Interviewer: The C-terminal domain of maize protein IN2-1, a glutathione S-transferase fold, offers a binder an awkward surface. Greasy residues such as Leu6, Phe20, Leu70 and Val73 want to be covered, yet Arg13, Asp17, Lys28, Glu80 and Arg81 sit among them and want partners. How does one small protein serve both? These are the chains.

Target, IN2-1 C-terminal domain: DGPALLPEDAAKRQFADELFASANAFTKALYSPLLSHAAVSDEVVAALDKLEADLSKFDDGPFFLGQFSLADVAYVTILERVQIYYSHLRNYDIAQGRPNLQEFIDEMNKIEAYAQTKNDPLFLLDLAKSHL
Starting binder, 67 residues: METFEELLNDMLAQLRFVKENSTPEGLEKFVKFLKESVKFYNELFEAYGGKIEGFEERGFEAIDKVI

Designer: The starting binder lays two helices across that surface. Each round mutates it and compares the result with the reference, meaning the best design so far. Both the structures and the verdicts here are computed predictions, judged at the interface; none is a laboratory measurement.

Interviewer: The first round makes two mutations, aspartate 10 to glutamine and glycine 26 to isoleucine. What happens when a charge becomes a neutral amide and a bare position gains a greasy side chain?

Designer: The pair is predicted to bind more weakly, so the reference stays. Binder Asp10 forms a salt bridge with target Arg81 and a hydrogen bond to Asn119, although it also sits near the like-charged Glu80. Gln10 keeps hydrogen bonds to Arg81 and Asn119 and adds others, to Glu80 and the backbone of Thr117. Ile26 covers Leu5, Leu6 and Leu70. One plausible reason for the loss is the missing charge opposite Arg81, but the round can't separate the two mutations.

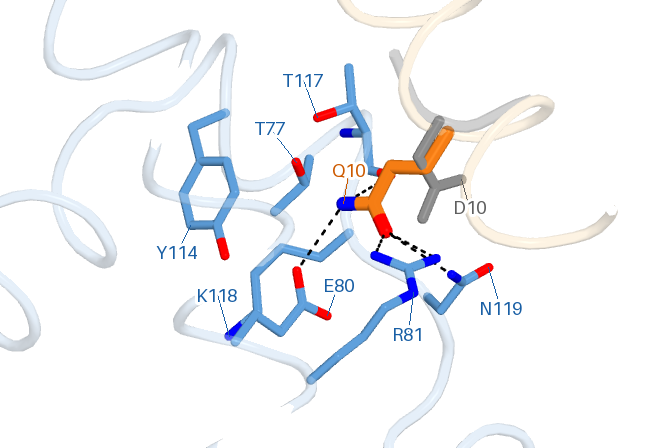
Aspartate 10 to glutamine, with the old side chain gray, the new one orange and target residues including Glu80, Arg81 and Asn119 blue. In every panel, a dashed line is a polar contact in that particular model; the text goes by what most predictions agree on, which may be fewer bonds.

Interviewer: Next come threonine 3 to leucine and leucine 7 to isoleucine, both on helix 1. What does the target see?

Designer: Predicted binding is stronger, and this design becomes the reference. Thr3 only grazes the target, whereas Leu3 rests against Tyr85 and His131. Ile7 keeps its contact with Arg81 but gives up Thr77 and Ile78. The likelier benefit is the larger greasy surface at position 3, though the two mutations arrive together.

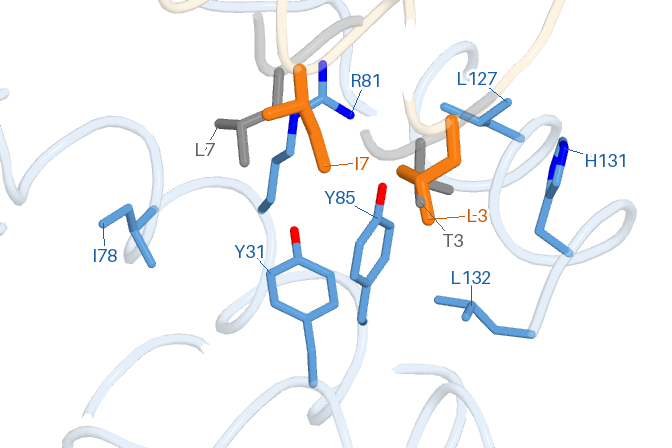
Threonine 3 to leucine and leucine 7 to isoleucine, near target residues Tyr85, Arg81 and His131.

Interviewer: Then glutamate 6 to serine and glutamine 14 to alanine. Both shorten a polar side chain. How does that score?

Designer: It scores above the reference and replaces it. At position 6 the binder's backbone hydrogen bond to Arg81 survives, and Ser6 adds a side-chain hydrogen bond to the same residue. It still touches Phe123 but no longer Leu127. Ala14 loses Gln14's hydrogen bonds to Thr77 and to the backbone of Val73. The extra bond to Arg81 may help, but with so much given up at position 14, the contacts don't fully explain the gain.

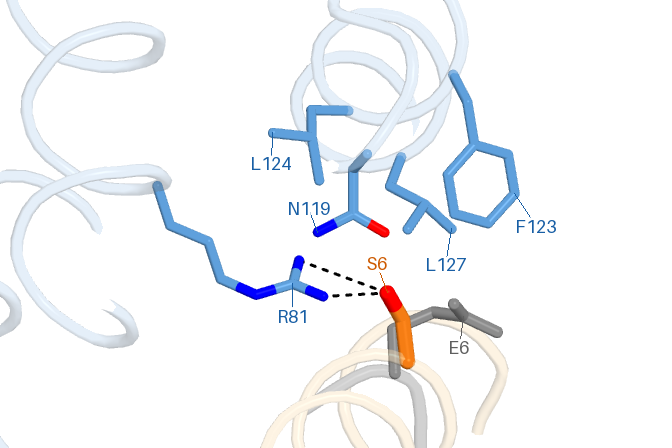
Glutamate 6 to serine, beside target residues Arg81, Asn119 and Phe123.

Interviewer: What about glutamate 2 to lysine with phenylalanine 33 to tyrosine?

Designer: Together they are predicted to be neutral, and the reference is kept. Phe33 sits against Phe20, Ala23 and Ala74, and Tyr33 holds all three. Residue 2 touches Leu127 and His131 only lightly, as glutamate or as lysine. The result fits tyrosine keeping the aromatic ring that does the covering.

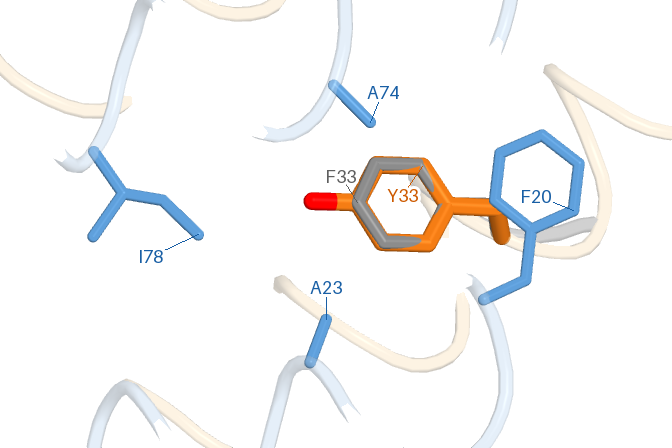
Phenylalanine 33 to tyrosine, against target residues Phe20, Ala23 and Ala74.

Interviewer: Now glycine 26 to aspartate and lysine 29 to phenylalanine, which trades a charge for a ring near Asp17. Does the target mind?

Designer: The score barely moves, so the reference stands. Lys29 lies along Leu6 and forms a salt bridge with Asp17. Phe29 loses that bridge but covers Phe20 as well as Leu6. Asp26 makes a hydrogen bond to the backbone of Leu5, while nearby Ser22 loses its own to the backbone of Ala4. Gains and losses may simply offset each other.

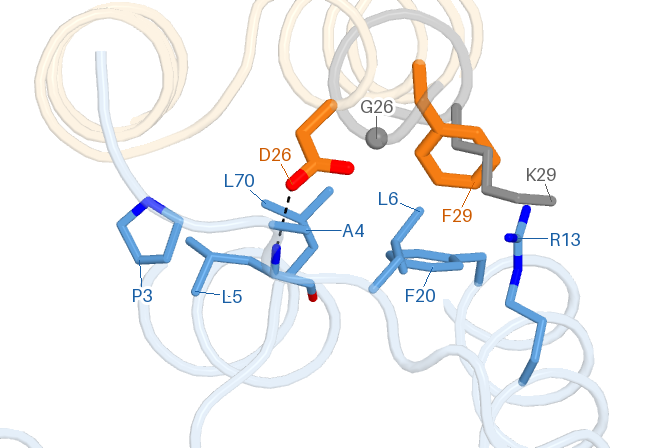
Lysine 29 to phenylalanine and glycine 26 to aspartate, around target residues Leu5, Leu6 and Phe20.

Interviewer: Glycine 26 to aspartate returns, this time with serine 6 to aspartate. An acid facing Arg81 sounds natural. Is it?

Designer: This pair is inferior by the score, and the reference doesn't change. Asp6 keeps the backbone hydrogen bond to Arg81 but loses the side-chain one and the contact with Phe123, and no salt bridge appears in their place. Asp26 is neutral alongside phenylalanine 29, so suspicion leans towards position 6, without proof.

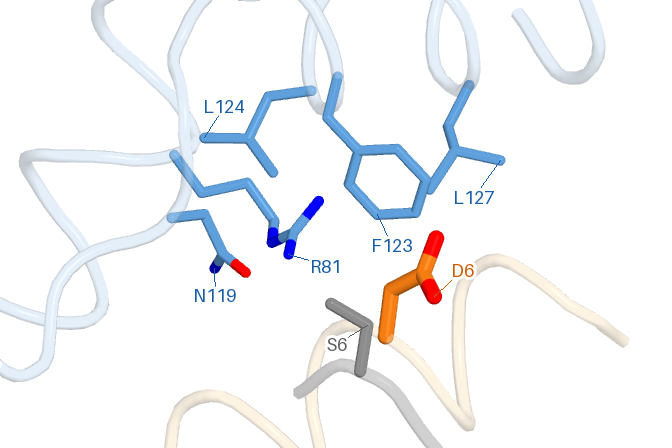
Serine 6 to aspartate, near target residues Arg81 and Phe123.

Interviewer: Phenylalanine 17 to proline and glutamate 25 to arginine come next. What do those positions do beforehand?

Designer: The pair is predicted to be strongly deleterious and is dropped. In the reference, Phe17 fills a pocket formed by Leu5, Phe68, Val73 and Ala113, while Glu25 touches Leu6 and pairs with Arg13. Pro17 reaches only Ala113, and Arg25 has no steady contact. Proline fits poorly inside a helix and lacks the aromatic ring, which may account for much of the damage, but Arg25 could contribute too.

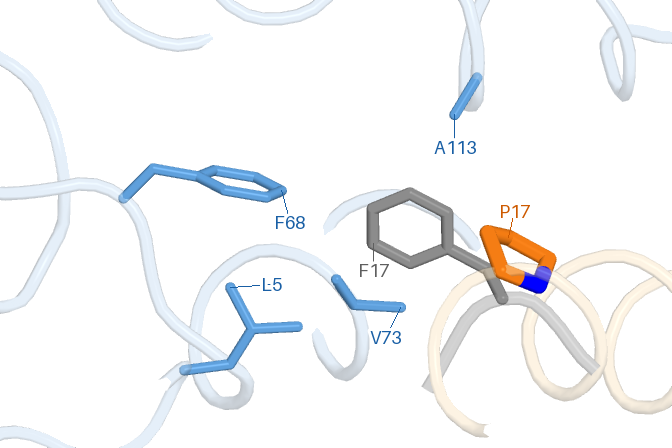
Phenylalanine 17 to proline, in the pocket of target residues Leu5, Phe68, Val73 and Ala113.

Interviewer: And phenylalanine 30 to isoleucine with tyrosine 41 to tryptophan, one ring removed and another enlarged?

Designer: Predicted binding is weaker, and the reference holds. Phe30 covers Leu70, Val73 and Ala74; Ile30 merely brushes Phe20, Leu70 and Ala74. Trp41 keeps Tyr41's contacts with Thr27 and Tyr31, but neighbouring Leu44 loses Lys28 and Tyr31. The smaller side chain at 30 probably leaves greasy surface less well covered, though the tryptophan may share the blame.

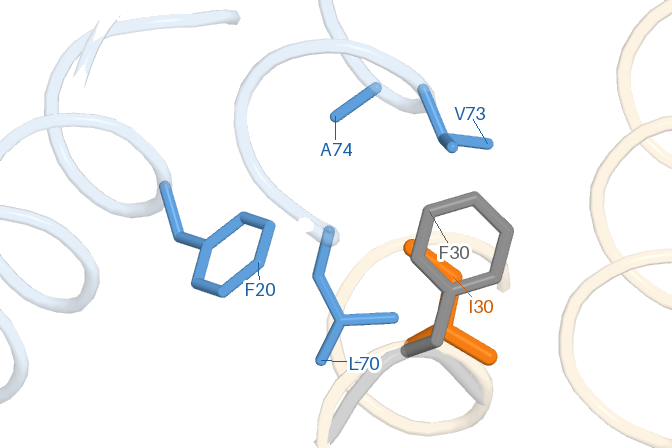
Phenylalanine 30 to isoleucine, facing target residues Leu70, Val73 and Ala74.

Interviewer: The next round puts threonine back at position 3, as leucine 3 to threonine, and adds phenylalanine 40 to leucine. What follows?

Designer: The result scores below the reference, which remains in place. Leu3 lies against His131; Thr3 makes a hydrogen bond to it instead. Leu40 keeps Asn24 and Thr27 but loses Phe40's contact with Lys28. A reasonable inference is that one hydrogen bond doesn't replace the greasy contact at position 3, but position 40 changes as well.

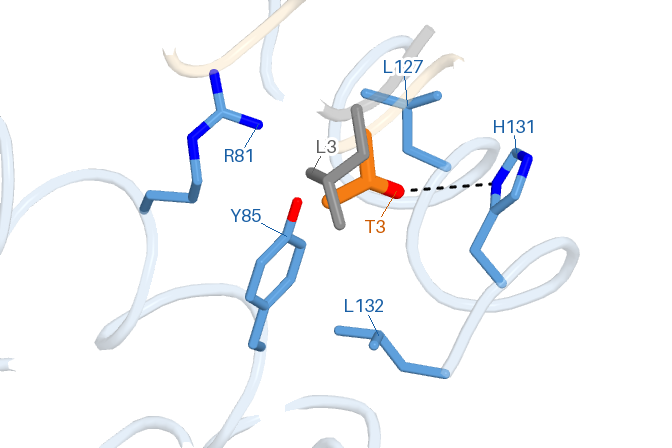
Leucine 3 to threonine, near target residues Tyr85, Leu127 and His131.

Interviewer: Leucine 3 to threonine appears again, now with aspartate 10 to glutamate. The charge at 10 is the same, only on a longer side chain. Does that matter?

Designer: The combination is predicted to bind far more weakly and goes no further. Thr3 now has only glancing contacts, His131 among them. Glu10 retains the salt bridge with Arg81 and the hydrogen bond to Asn119, and still sits near Glu80. On paper little is lost at position 10, so the contacts don't explain so large a drop.

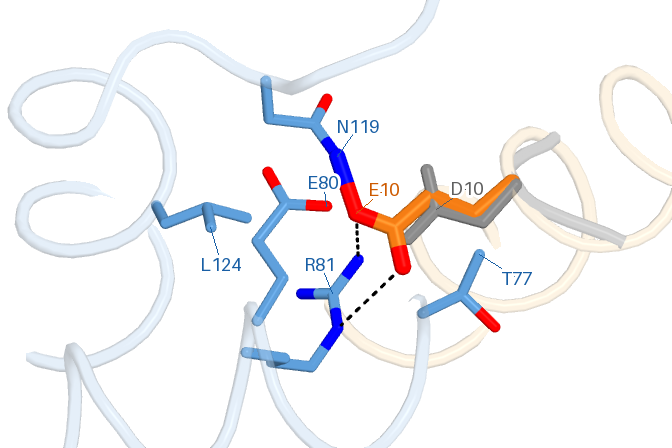
Aspartate 10 to glutamate, by target residues Glu80, Arg81 and Asn119.

Interviewer: Methionine 1 to alanine and phenylalanine 40 to tyrosine: does the added hydroxyl at 40 find a use?

Designer: Apparently not; the pair is far inferior by the score, and the reference stays. Phe40 touches Asn24, Thr27 and Lys28, while Tyr40 keeps only Asn24 and gains no hydrogen bond. Residue 1 skims His131 before and after. The added polar group may sit badly here, although methionine 1's part isn't isolated.

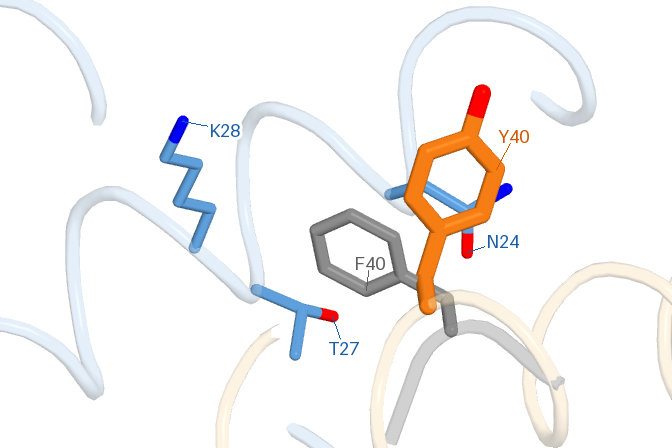
Phenylalanine 40 to tyrosine, beside target residues Asn24, Thr27 and Lys28.

Interviewer: Phenylalanine 17 to methionine, with glutamate 25 to glycine. Can a flexible greasy chain stand in for the ring?

Designer: Not in this pairing, which is predicted to be deleterious and leaves the reference alone. Met17 holds Val73 and Ala113 and reaches Tyr114, but loses Leu5 and Phe68. Gly25 has no side chain to touch Leu6 or pair with Arg13. Either loss could be responsible.

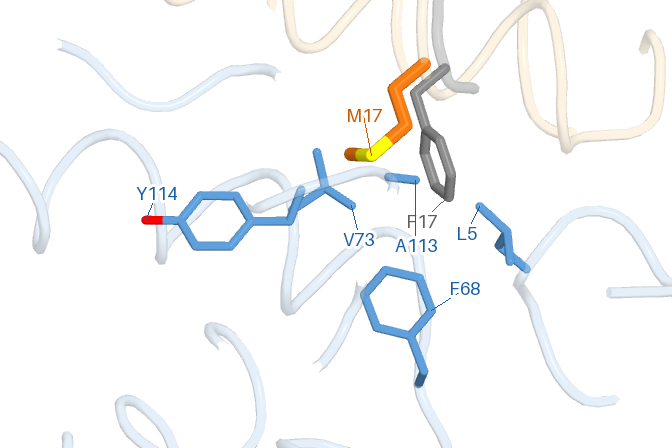
Phenylalanine 17 to methionine, among target residues Leu5, Phe68, Val73 and Tyr114.

Interviewer: Glutamate 25 to methionine and glutamate 36 to glutamine remove two negative charges. What is the effect?

Designer: No real change in the score, so the reference carries on. Met25 loses the salt bridge with Arg13 but still covers Leu6. Residue 36 only brushes Asn24 in either form. Perhaps the greasy contact with Leu6 is enough to make up for the lost charge pair.

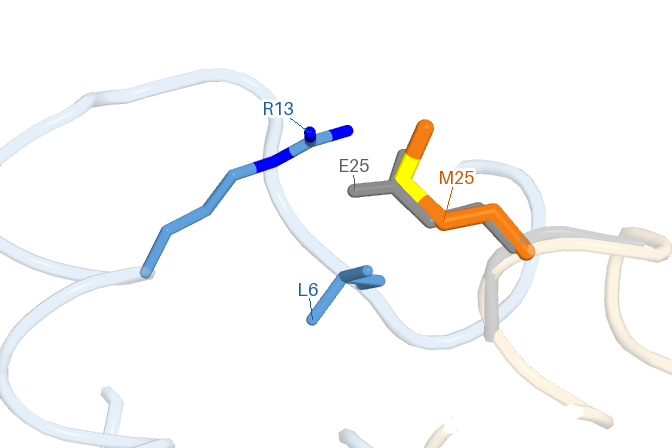
Glutamate 25 to methionine, near target residues Leu6 and Arg13.

Interviewer: Leucine 27 to threonine and phenylalanine 40 to valine?

Designer: Predicted to be neutral, with the reference unchanged. Val40, though smaller, still touches Asn24, Thr27 and Lys28. Residue 27 has no steady target contact either way. Nearby, Glu43 gains a salt bridge with Lys28, while Leu44 loses Leu35. Position 40 seems to accept a smaller side chain if it stays greasy.

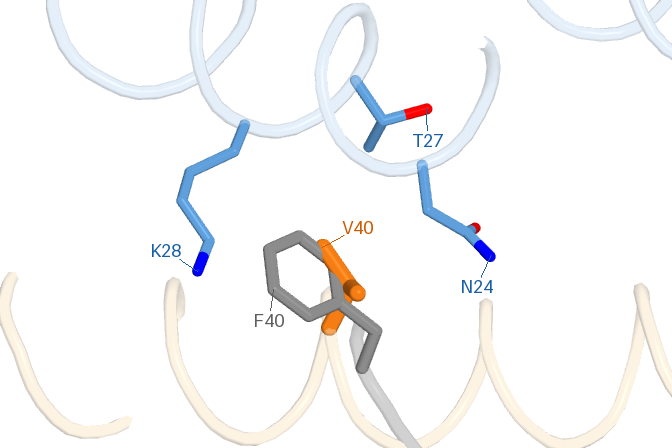
Phenylalanine 40 to valine, against target residues Asn24, Thr27 and Lys28.

Interviewer: Serine 22 to glutamine and glutamate 25 to proline both fall near the turn between the helices. How do they fare?

Designer: They are predicted to bind more weakly, and the reference is retained. Gln22 still touches Leu5 but loses Ser22's hydrogen bond to the backbone of Ala4. Pro25 loses both Leu6 and Arg13. Those missing contacts fit the result, but the round can't apportion it.

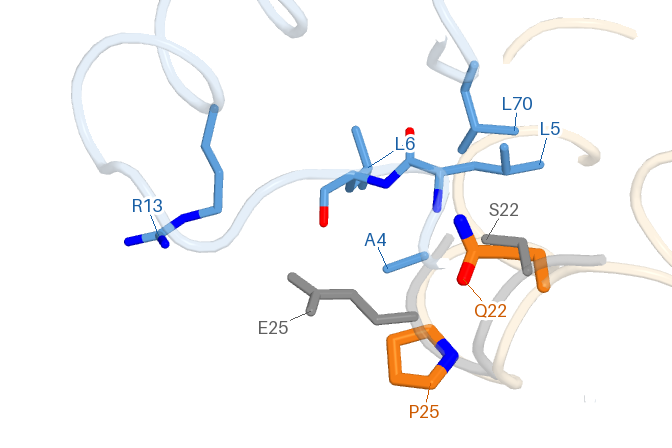
Serine 22 to glutamine and glutamate 25 to proline, near target residues Ala4, Leu5, Leu6 and Arg13.

Interviewer: And phenylalanine 40 to leucine with leucine 44 to isoleucine?

Designer: The score is about level, so the reference is not replaced. Leu40 loses Lys28 but keeps Asn24 and Thr27. Ile44 holds Lys28, Tyr31 and Leu35 and adds Thr27. Swapping one greasy side chain for another of similar character plausibly costs little here.

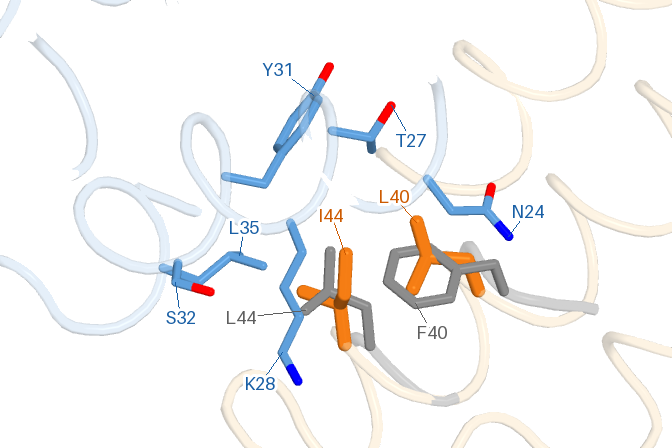
Leucine 44 to isoleucine and phenylalanine 40 to leucine, around target residues Thr27, Lys28, Tyr31 and Leu35.

Interviewer: Which design finishes best, then?

Designer: The one carrying leucine 3, isoleucine 7, serine 6 and alanine 14. It scores far above the starting binder, with a confidently predicted interface.

Final binder: MELFESILNDMLAALRFVKENSTPEGLEKFVKFLKESVKFYNELFEAYGGKIEGFEERGFEAIDKVI

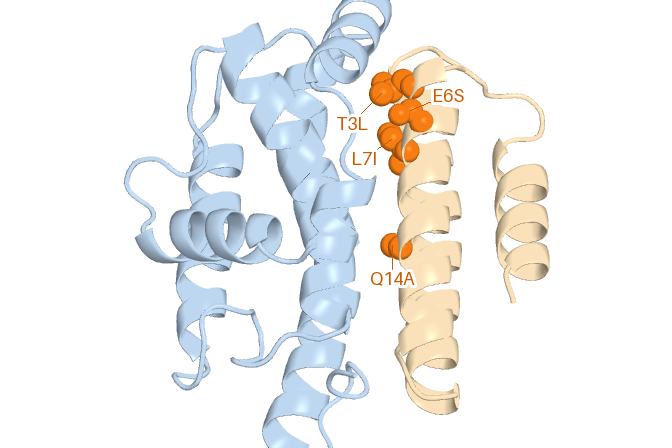
The whole final complex, target pale blue and binder pale orange, with the side chains that differ from the start as orange spheres.

Interviewer: So what does this target want from a binder?

Designer: The predictions favor greasy cover flanked by a few well-placed polar contacts. On helix 2, Phe30 and Phe33 cover the patch around Phe20, Val73 and Ala74; tyrosine is tolerated at 33, while isoleucine at 30 appears only in a weaker pair. Position 40 takes phenylalanine, valine or leucine in neutral rounds, but tyrosine there comes with a large loss. On helix 1, Phe17 suits its pocket, and both replacements tried score worse, each alongside a change at 25. Leucine is favored over threonine at position 3 in every round that swaps them, always with a second mutation.

For the polar partners, keep Asp10 facing Arg81 and Asn119, since neither glutamine nor glutamate appears in a successful pair. Serine looks better than aspartate at 6. Position 25 should at least cover Leu6: methionine does so at no predicted cost, while arginine, glycine and proline lose that contact in weaker pairs. Avoid proline in the helices and polar swaps at greasy contacts, and remember that paired mutations leave most of these lessons probable rather than proven.